# Shaping a nanobody against a DUF151 domain-containing protein

The target is a DUF151 domain-containing protein, and the sequence used here may be just one domain of it. The binding site combines strands and loops with parts of helices, offering hydrophobic side chains, backbone groups and charged residues.

Target sequence: MDVLIDSIRAVETPTGMVPVVLLAPRDDPESEAVFAIYVGVDEARSIARGQDAVDLPRPFTHDLFLDAIEELGGRVATVAVSDLEEGTYYADLELDTPRTEASLDARPSDAIALAARTGAPIAVDDDLFESESQNRQEFEDLAEIRELMRHE

Starting nanobody (VHH): QVQLQESGGGLVQTGGSLRLSCKASGRTRRIFMMAWSRQAPGKQREFVASIILQNDGTYYSGSVKGRFTVSRDNAKETVYLQMNDLKPEDSAVYYCAALEPPPSRRSGTSFDYWGRGTQVTVSS

In silico complex, binder last:
């Protein structure tokens, strides 16, 4: 199933704020079902910066990683959240390179951060989405991470 | 709808180790965070450690950082607290807690579910 980054929201917990990336079906962006990926604050910032096309004087890790891929003649072809093992989501980072197609195991947060920068398609395994998706209404009143990144 | 049961408490000497377990049962599929808190007699309950089940992200209070480790089993049904280099000030009732995805507008001021606690006593 192809998905879009719907939003990045902040879940407040007794121990602090936990960011969540919401993925909605590309063909039904208003769907009640969303796929939720909890990430660290730094990962959430990187994803949001990638979406906003923020240019910085020095590249962050994901910018440098993408620059390295492109300097070697490769590109990010697709990103897929494909598996849940031992309670952890796994992502595949599919690269086109001059010699071959390559598939790298990646954290969903890193793969999504690269997709946000490149416009590469994001997918979630159909069975995984069906079994693990949550109702959008559970998240609709949470603050968006961009609001918090504006500093006060 | 979620029940939490702690085990593994007991009496241990200073410098010793204990491993606490918390088994979650009931409708556990929606739990995204589990945590340990503790309460010593005459003191307020304090946060000890937490784990986010989707990504194994952990957080520790300053008083236990480097000595305690929170972890989980493969099925996300059991969370552990490994306590090393125990001190008399670690003596407390240890509580397991769990948090489901937030309802709309929920403040992050409390966990949704609590266990009954297990006693840890560290002797001099």
């Amino acid at each position: 199933m192809d998905v879009l980054i719907d939003s990045i929201r902040a879940v407040e917990t007794p121990t602090g704020m936990v960011p969540v990336v919401l993925l909605a079906p590309r063909d039904d962006p208003e769907s009640e079902a969303v796929f939720a990926i909890y990430v660290g604050v730094d990962e959430a910032r990187s994803i949001a910066r990638g979406q906003d096309a923020v240019d910085l004087p020095r590249p962050f890790t994901h910018d440098l990683f993408l620059d390295a891929i492109e300097e070697l003649g490769g590109r990010v072809a697709t990103v897929a959240v494909s598996d849940l093992e031992e309670g952890t989501y796994y992502a595949d980072l599919e690269l086109d390179t001059p010699r071959t197609e390559a598939s790298l195991d990646a954290r969903p947060s890193d793969a999504i951060a690269l997709a946000a920068r490149t416009g590469a398609p994001i997918a979630v395994d159909d069975d995984l989405f069906e079994s693990e998706s949550q109702n959008r209404q559970e998240f609709e009143d949470l603050a968006e991470i961009r609001e918090l990144m504006r500093h006060e | 709808q979620v029940q939490l049961q702690e085990s593994g408490g007991g009496l241990v000497q200073t410098g010793g180790s204990l491993r606490l377990s918390c088994k979650a049962s009931g409708r556990t599929r929606r739990i995204f965070m589990m945590a340990w808190s503790r309460q010593a007699p005459g003191k307020q309950r304090e946060f000890v450690a937490s784990i986010i089940l989707q990504n194994d992200g952990t957080y520790y209070s300053g008083s236990v950082k480097g000595r305690f480790t929170v972890s989980r089993d493969n099925a996300k049904e059991t969370v552990y607290l490994q306590m090393n280099d125990l001190k008399p000030e670690d003596s407390a009732v240890y509580y397991c807690a769990a948090l489901e995805p937030p309802p709309s507008r929920r403040s992050g001021t409390s966990f949704d579910y609590w266990g009954r606690g297990t006693q840890v006593t560290v002797s001099s």

All structures and binding effects here are computed predictions, with no experimental measurement behind them. Residues are numbered sequentially along each chain, not by an antibody scheme.

In the starting model, the binder's CDR1 loop touches target V11, T13, V18 and Y38 and reaches the acidic E132 and E138. CDR2 hydrogen-bonds to the target's backbone at A36 and Y38, CDR3 meets target T13 and P14, and the framework contacts target T15 and E86 to T88. Each design is compared with its parent sequence, the best one so far.

## F to Y at position 32

What happens when CDR1 changes from F to Y at position 32? The design is predicted to bind much more weakly. The parent's phenylalanine rests against target V11, T13, V18 and Y38, whereas the tyrosine version cannot be placed reliably. The added hydroxyl may be unwelcome in this largely hydrophobic patch.

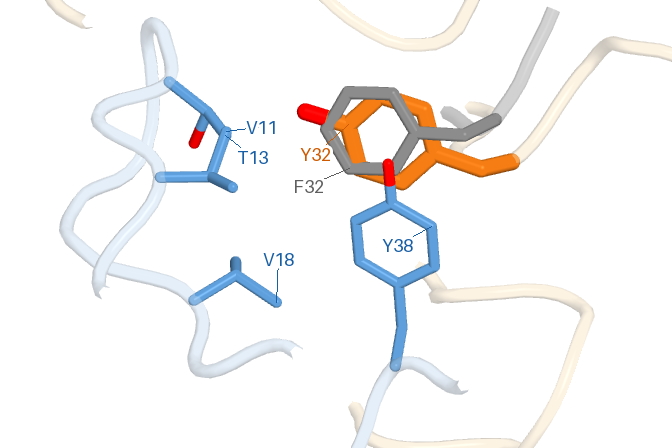
F to Y at position 32, with the old side chain in gray, the new one in orange and target V11, T13, V18 and Y38 in blue. Throughout, dashed lines are the polar contacts of just the one model drawn; the text follows the consensus of the predictions, so the two can differ.

## R to L at position 29, G to P at position 108

How does the binder fare with R to L at position 29 and G to P at position 108? Predicted affinity decreases. In CDR1, R29 forms a salt bridge with target E132, while leucine finds no lasting partner. In CDR3, G108 only grazes target E12 to P14, and proline settles against E12. The lost charge pair or a stiffer loop could be responsible.

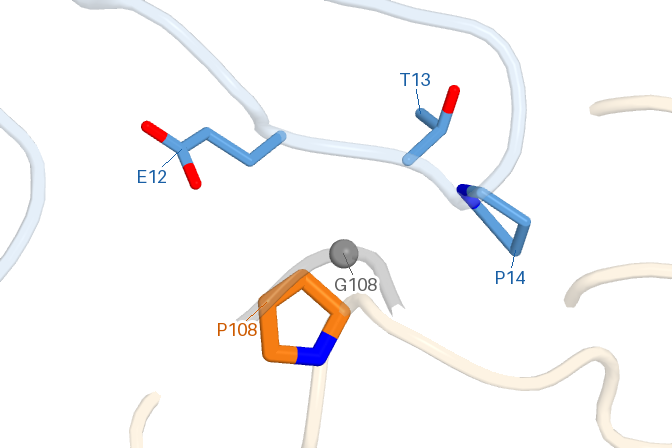
G to P at position 108, beside target E12, T13 and P14.

## N to R at position 55, F to V at position 111

What follows from N to R at position 55 together with F to V at position 111? This design ranks worse. In CDR2, N55 hydrogen-bonds to the backbone of target Y38. Arginine instead touches target V39 and pairs with E43, but sits near the positive R107. In CDR3, valine keeps little of phenylalanine's contact with target P14. Repulsion and lost packing may outweigh gains elsewhere, including a backbone hydrogen bond between binder G108 and target T13.

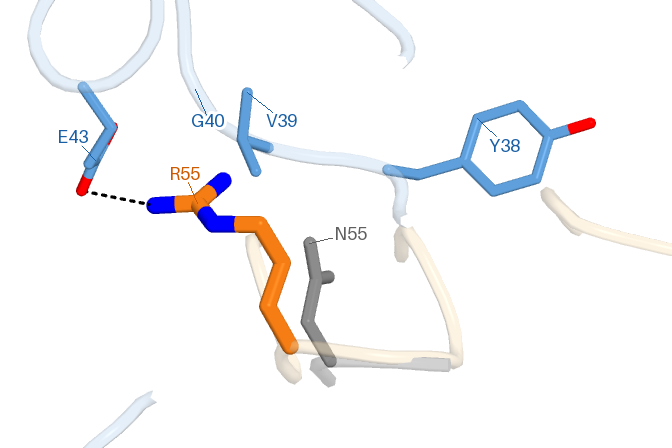
N to R at position 55, with target Y38, V39, G40 and E43.

## R to H at position 30, F to L at position 111

What is the effect of R to H at position 30 and F to L at position 111? The result is expected to be a much weaker binder. In the parent sequence, R30 of CDR1 lies against target Q134 and pairs with E138, while binder F111 touches target P14. The new complex is too uncertain to reveal which change matters more.

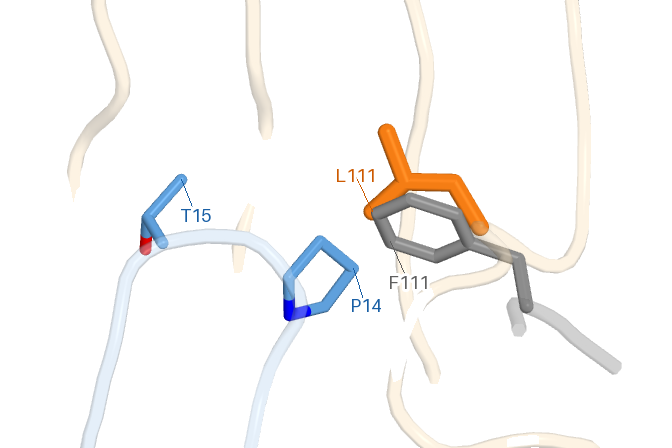
F to L at position 111, next to target P14 and T15.

## N to F at position 55, S to G at position 104

Where do N to F at position 55 and S to G at position 104 leave the design? Predicted affinity is about the same, and the parent sequence stays. Phenylalanine trades the hydrogen bond to target Y38 for packing against V18, Y38, V39 and G40. Glycine in CDR3 gives up serine's bond to the backbone of target Q137, and binder Q54 loses its bond to target A36. New packing may roughly offset the lost polar contacts.

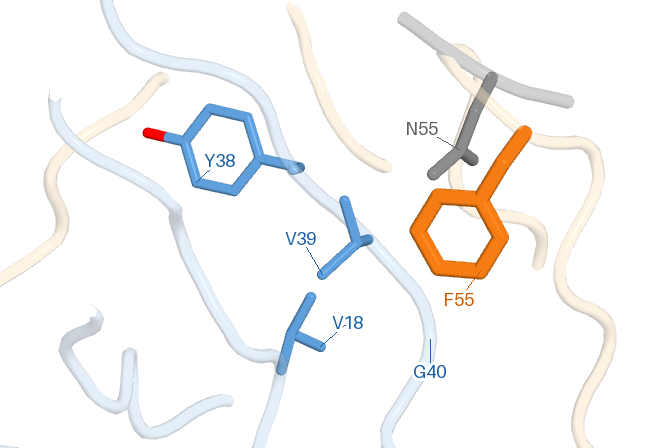
N to F at position 55, with target V18, Y38, V39 and G40.

## F to D at position 32, N to I at position 55

What about F to D at position 32 combined with N to I at position 55? The design is predicted to bind more weakly. No dependable model shows what replaces the ring's hydrophobic contacts or asparagine's bond to target Y38. Burying a charged aspartate is generally costly, and isoleucine's side chain cannot hydrogen-bond, so either could contribute.

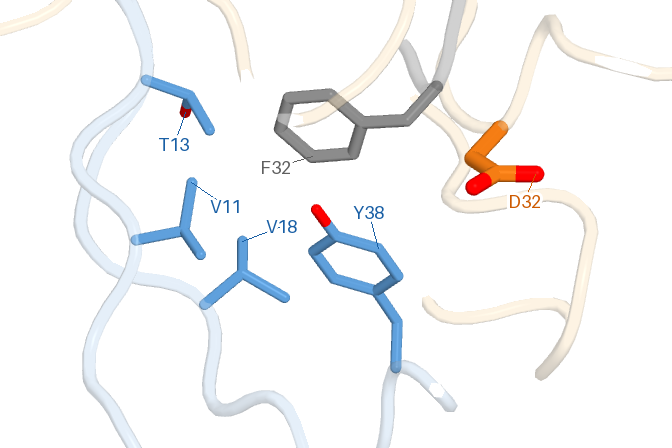
F to D at position 32, among target V11, T13, V18 and Y38.

## L to F at position 99, S to N at position 104

How does CDR3 take L to F at position 99 and S to N at position 104? Predicted affinity is lower. Phenylalanine keeps leucine's contact with target T13 and adds P14, but asparagine loses the bond to target Q137 and merely brushes E138. The salt bridge from binder R30 to target E138 and the bond from binder N55 to target Y38 also disappear. The extra packing apparently fails to compensate.

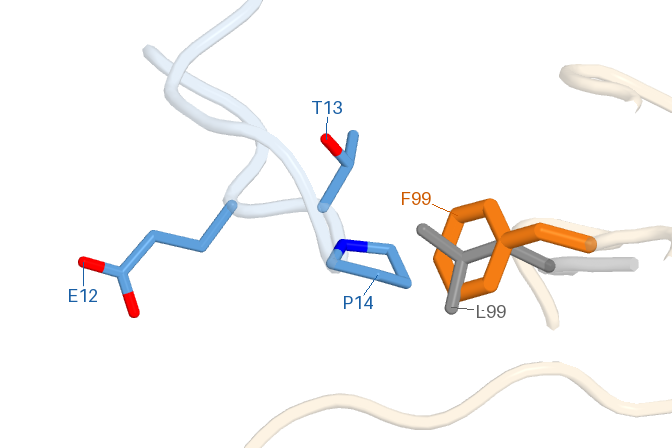
L to F at position 99, beside target E12, T13 and P14.

## M to Q at position 33

What does M to Q at position 33 do? It ranks worse than the parent sequence. This CDR1 methionine leans on target T13, and with glutamine the binder's placement becomes uncertain. The side chains are similar in length, which suggests that methionine's nonpolar character matters.

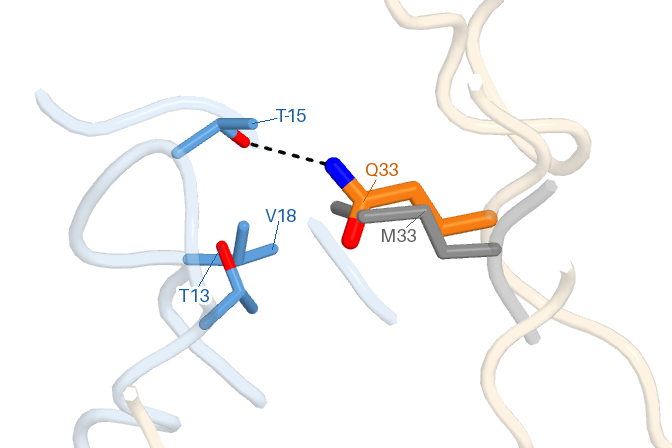
M to Q at position 33, with target T13, T15 and V18.

## R to L at position 30

How much difference does R to L at position 30 make? Predicted affinity is essentially unchanged, and the change is not kept. Leucine loses arginine's contacts with target Q134 and E138, while binder P102 gains one with target F139. The salt bridge therefore looks dispensable, and its loss alone probably does not explain the earlier drop with H30 and L111.

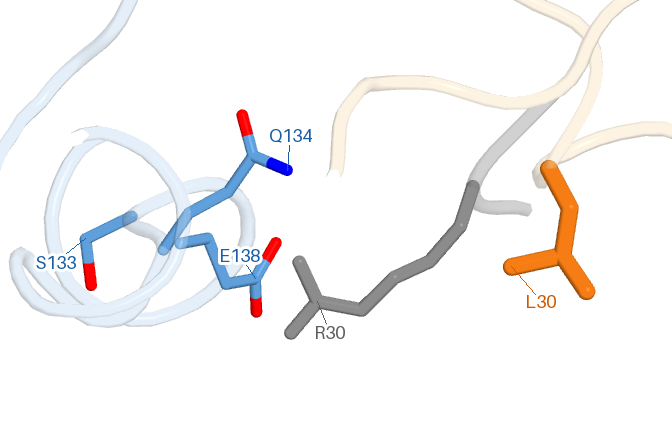
R to L at position 30, with target S133, Q134 and E138.

## M to T at position 33

What comes of M to T at position 33? Predicted affinity decreases sharply. Methionine's contact with target T13 gives way to a complex that cannot be modelled with confidence. Threonine is polar, like glutamine, but also short and branched, so both results fit a preference for a long nonpolar side chain.

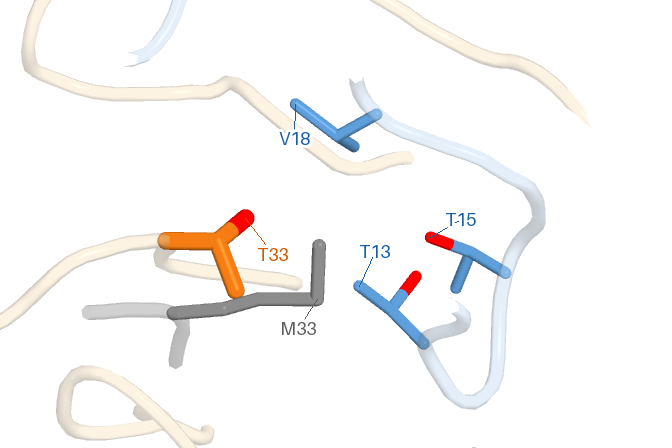
M to T at position 33, with target T13, T15 and V18.

## N to D at position 55, Y to F at position 59

How does CDR2 respond to N to D at position 55 and Y to F at position 59? The design is predicted to bind much more tightly and becomes the parent sequence.

Aspartate leaves the backbone of target Y38, touches V39 and S109, and hydrogen-bonds to both the backbone and side chain of S109. Its negative charge may also suit the nearby target R107. Where tyrosine only skims target T15, phenylalanine lies against V18, G40 and V41, plausibly because a ring without a hydroxyl is easier to bury.

Binder I52 also gains contact with target Y38 and V39, and the backbone of binder L53 bonds to target T88. Some contacts go, including binder R30's salt bridge and binder Q54's bond to target A36. Neither change is tested alone, so the credit belongs to the pair.

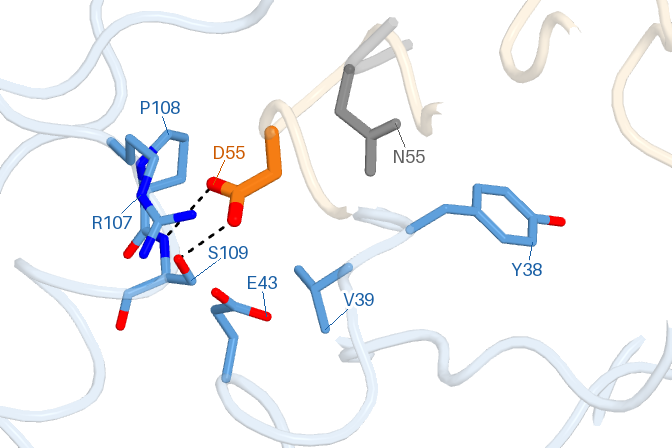
N to D at position 55, with target Y38, V39, E43, R107, P108 and S109.

## L to R at position 53, D to E at position 56

What happens with L to R at position 53 and D to E at position 56, both in CDR2? This is expected to be a weaker binder. Arginine preserves the backbone bond to target T88, touches G87 and bonds to the backbone of E86. Position 56 swaps a faint contact with target R107 for one with T88. Meanwhile, binder F59 loses target V41 and binder K76 loses target E86, so disturbed neighbours may outweigh the local gains.

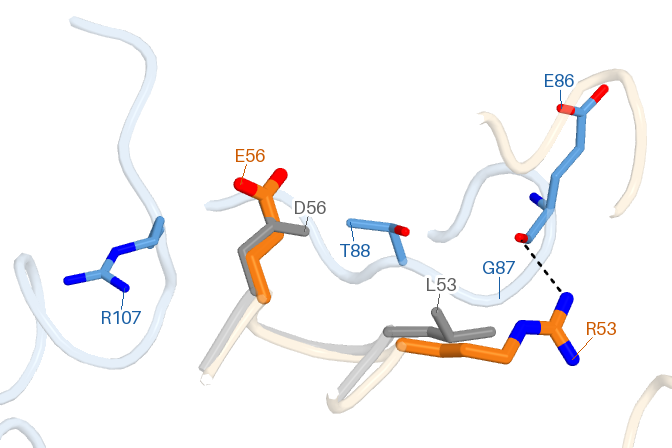
L to R at position 53 and D to E at position 56, with target E86, G87, T88 and R107.

## I to L at position 52

What does I to L at position 52 do in CDR2? Predicted affinity increases, and the change is carried forward. Both side chains sit against target V18, Y38 and V39, while binder F59 and P101 actually lose some packing. The contacts do not explain the gain, though leucine's different branching may fit more comfortably.

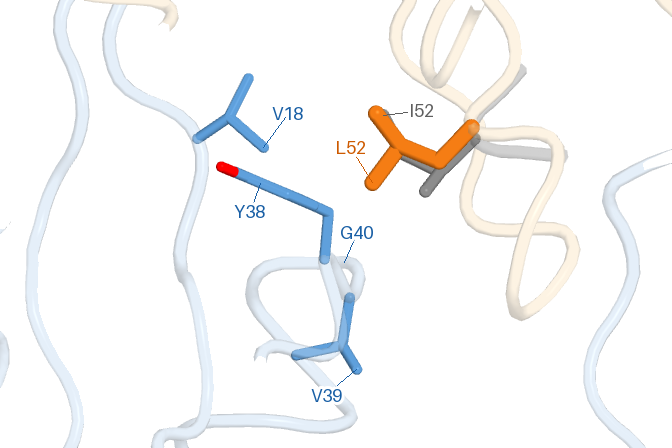
I to L at position 52, with target V18, Y38, V39 and G40.

## L to F at position 53

How does L to F at position 53 compare? It ranks about the same, so leucine stays. Phenylalanine touches target G87, but the backbone bond to T88 goes, as do binder Q54's bonds to target Y38 and G87. New polar contacts from CDR1 to target E86, G87 and E132 may balance these losses.

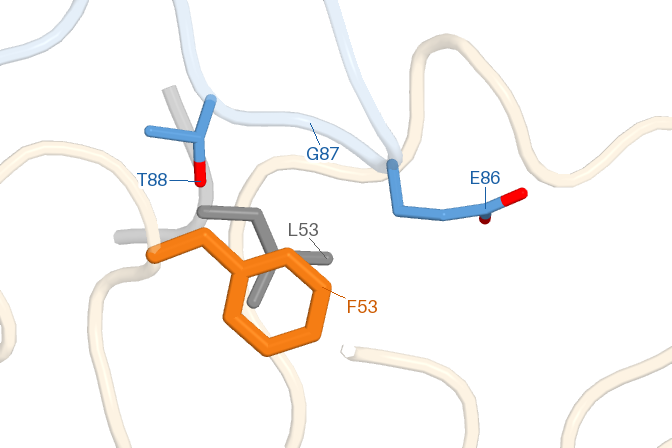
L to F at position 53, beside target E86, G87 and T88.

## L to F at position 52

And what of L to F at position 52? Predicted affinity is far lower. The ring meets target V18, Y38 and V39 just as leucine does, and CDR1 gains contacts. However, binder Q54 loses its hydrogen bonds to the backbone of target Y38, G87 and Y89. The bulkier side chain probably pushes CDR2 out of alignment.

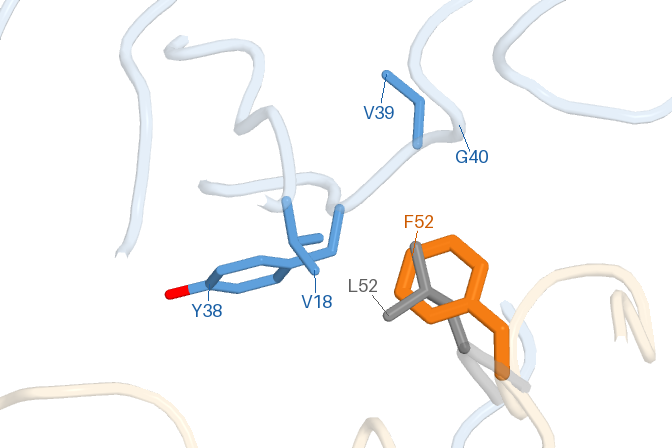
L to F at position 52, with target V18, Y38, V39 and G40.

## F to L at position 32, P to L at position 101

What results from F to L at position 32 and P to L at position 101? The design is predicted to bind more tightly, and both changes are kept. In this parent sequence, F32 rests on target Y38, and leucine preserves that contact. In CDR3, P101 only grazes target Y38 and Q134, whereas leucine packs against Y38. Binder L99 also gains target P14, while binder R29 loses its salt bridge to target E132. Fuller hydrophobic cover of target Y38 is a plausible cause, though the two changes cannot be separated.

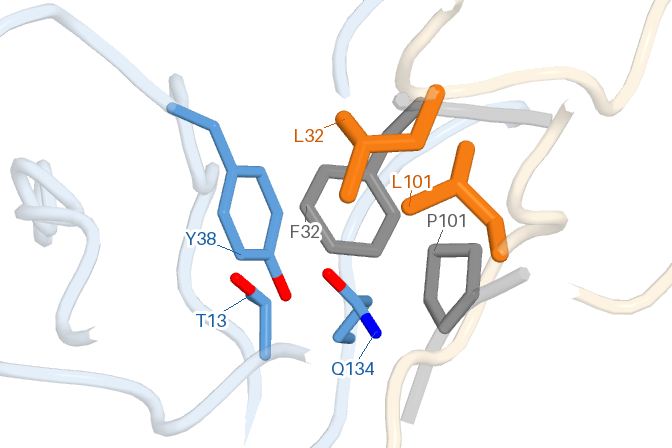
F to L at position 32 and P to L at position 101, with target T13, Y38 and Q134.

## What this target wants from a binder

The best design carries F to L at position 32, I to L at position 52, N to D at position 55, Y to F at position 59 and P to L at position 101. It ranks far better than the start, and its interface is modelled with confidence.

Final sequence: QVQLQESGGGLVQTGGSLRLSCKASGRTRRILMMAWSRQAPGKQREFVASILLQDDGTFYSGSVKGRFTVSRDNAKETVYLQMNDLKPEDSAVYYCAALELPPSRRSGTSFDYWGRGTQVTVSS

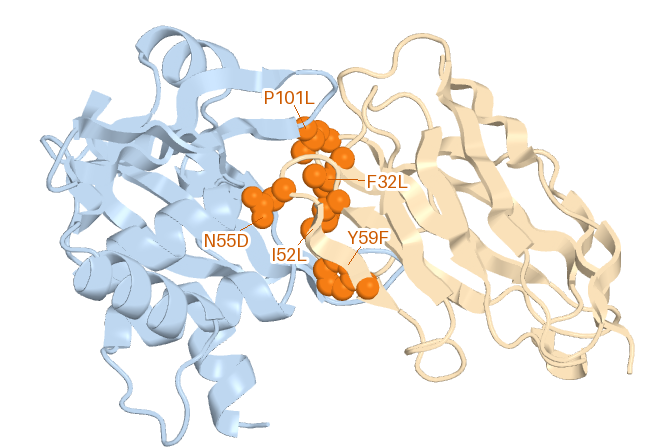
The final complex, with the target in pale blue, the binder in pale orange and side chains that differ from the start as orange spheres.

The predictions favor well-fitted hydrophobic side chains over target V18, Y38 and V39: leucines at binder positions 32, 52 and 101, and phenylalanine at 59. Beside these they favor polar anchors, with binder Q54 bonding to the backbone of target Y38, G87 and Y89, binder D55 to target S109, and framework R72 to target E86 and T88. Binder F47, L99 and F111 cover the target's T13 to T15 loop, and methionine is preferred at binder position 33.

On the binder, the predictions argue against tyrosine at 32, polar replacements at 33 and phenylalanine at 52. Aspartate at 32, arginine at 55 and smaller residues at 111 also look unfavorable, though each appears only alongside another change. The salt bridges from binder R29 and R30 seem expendable. Predicted affinity is highest when nonpolar side chains fit around target Y38 while leaving CDR2 room to make its hydrogen bonds.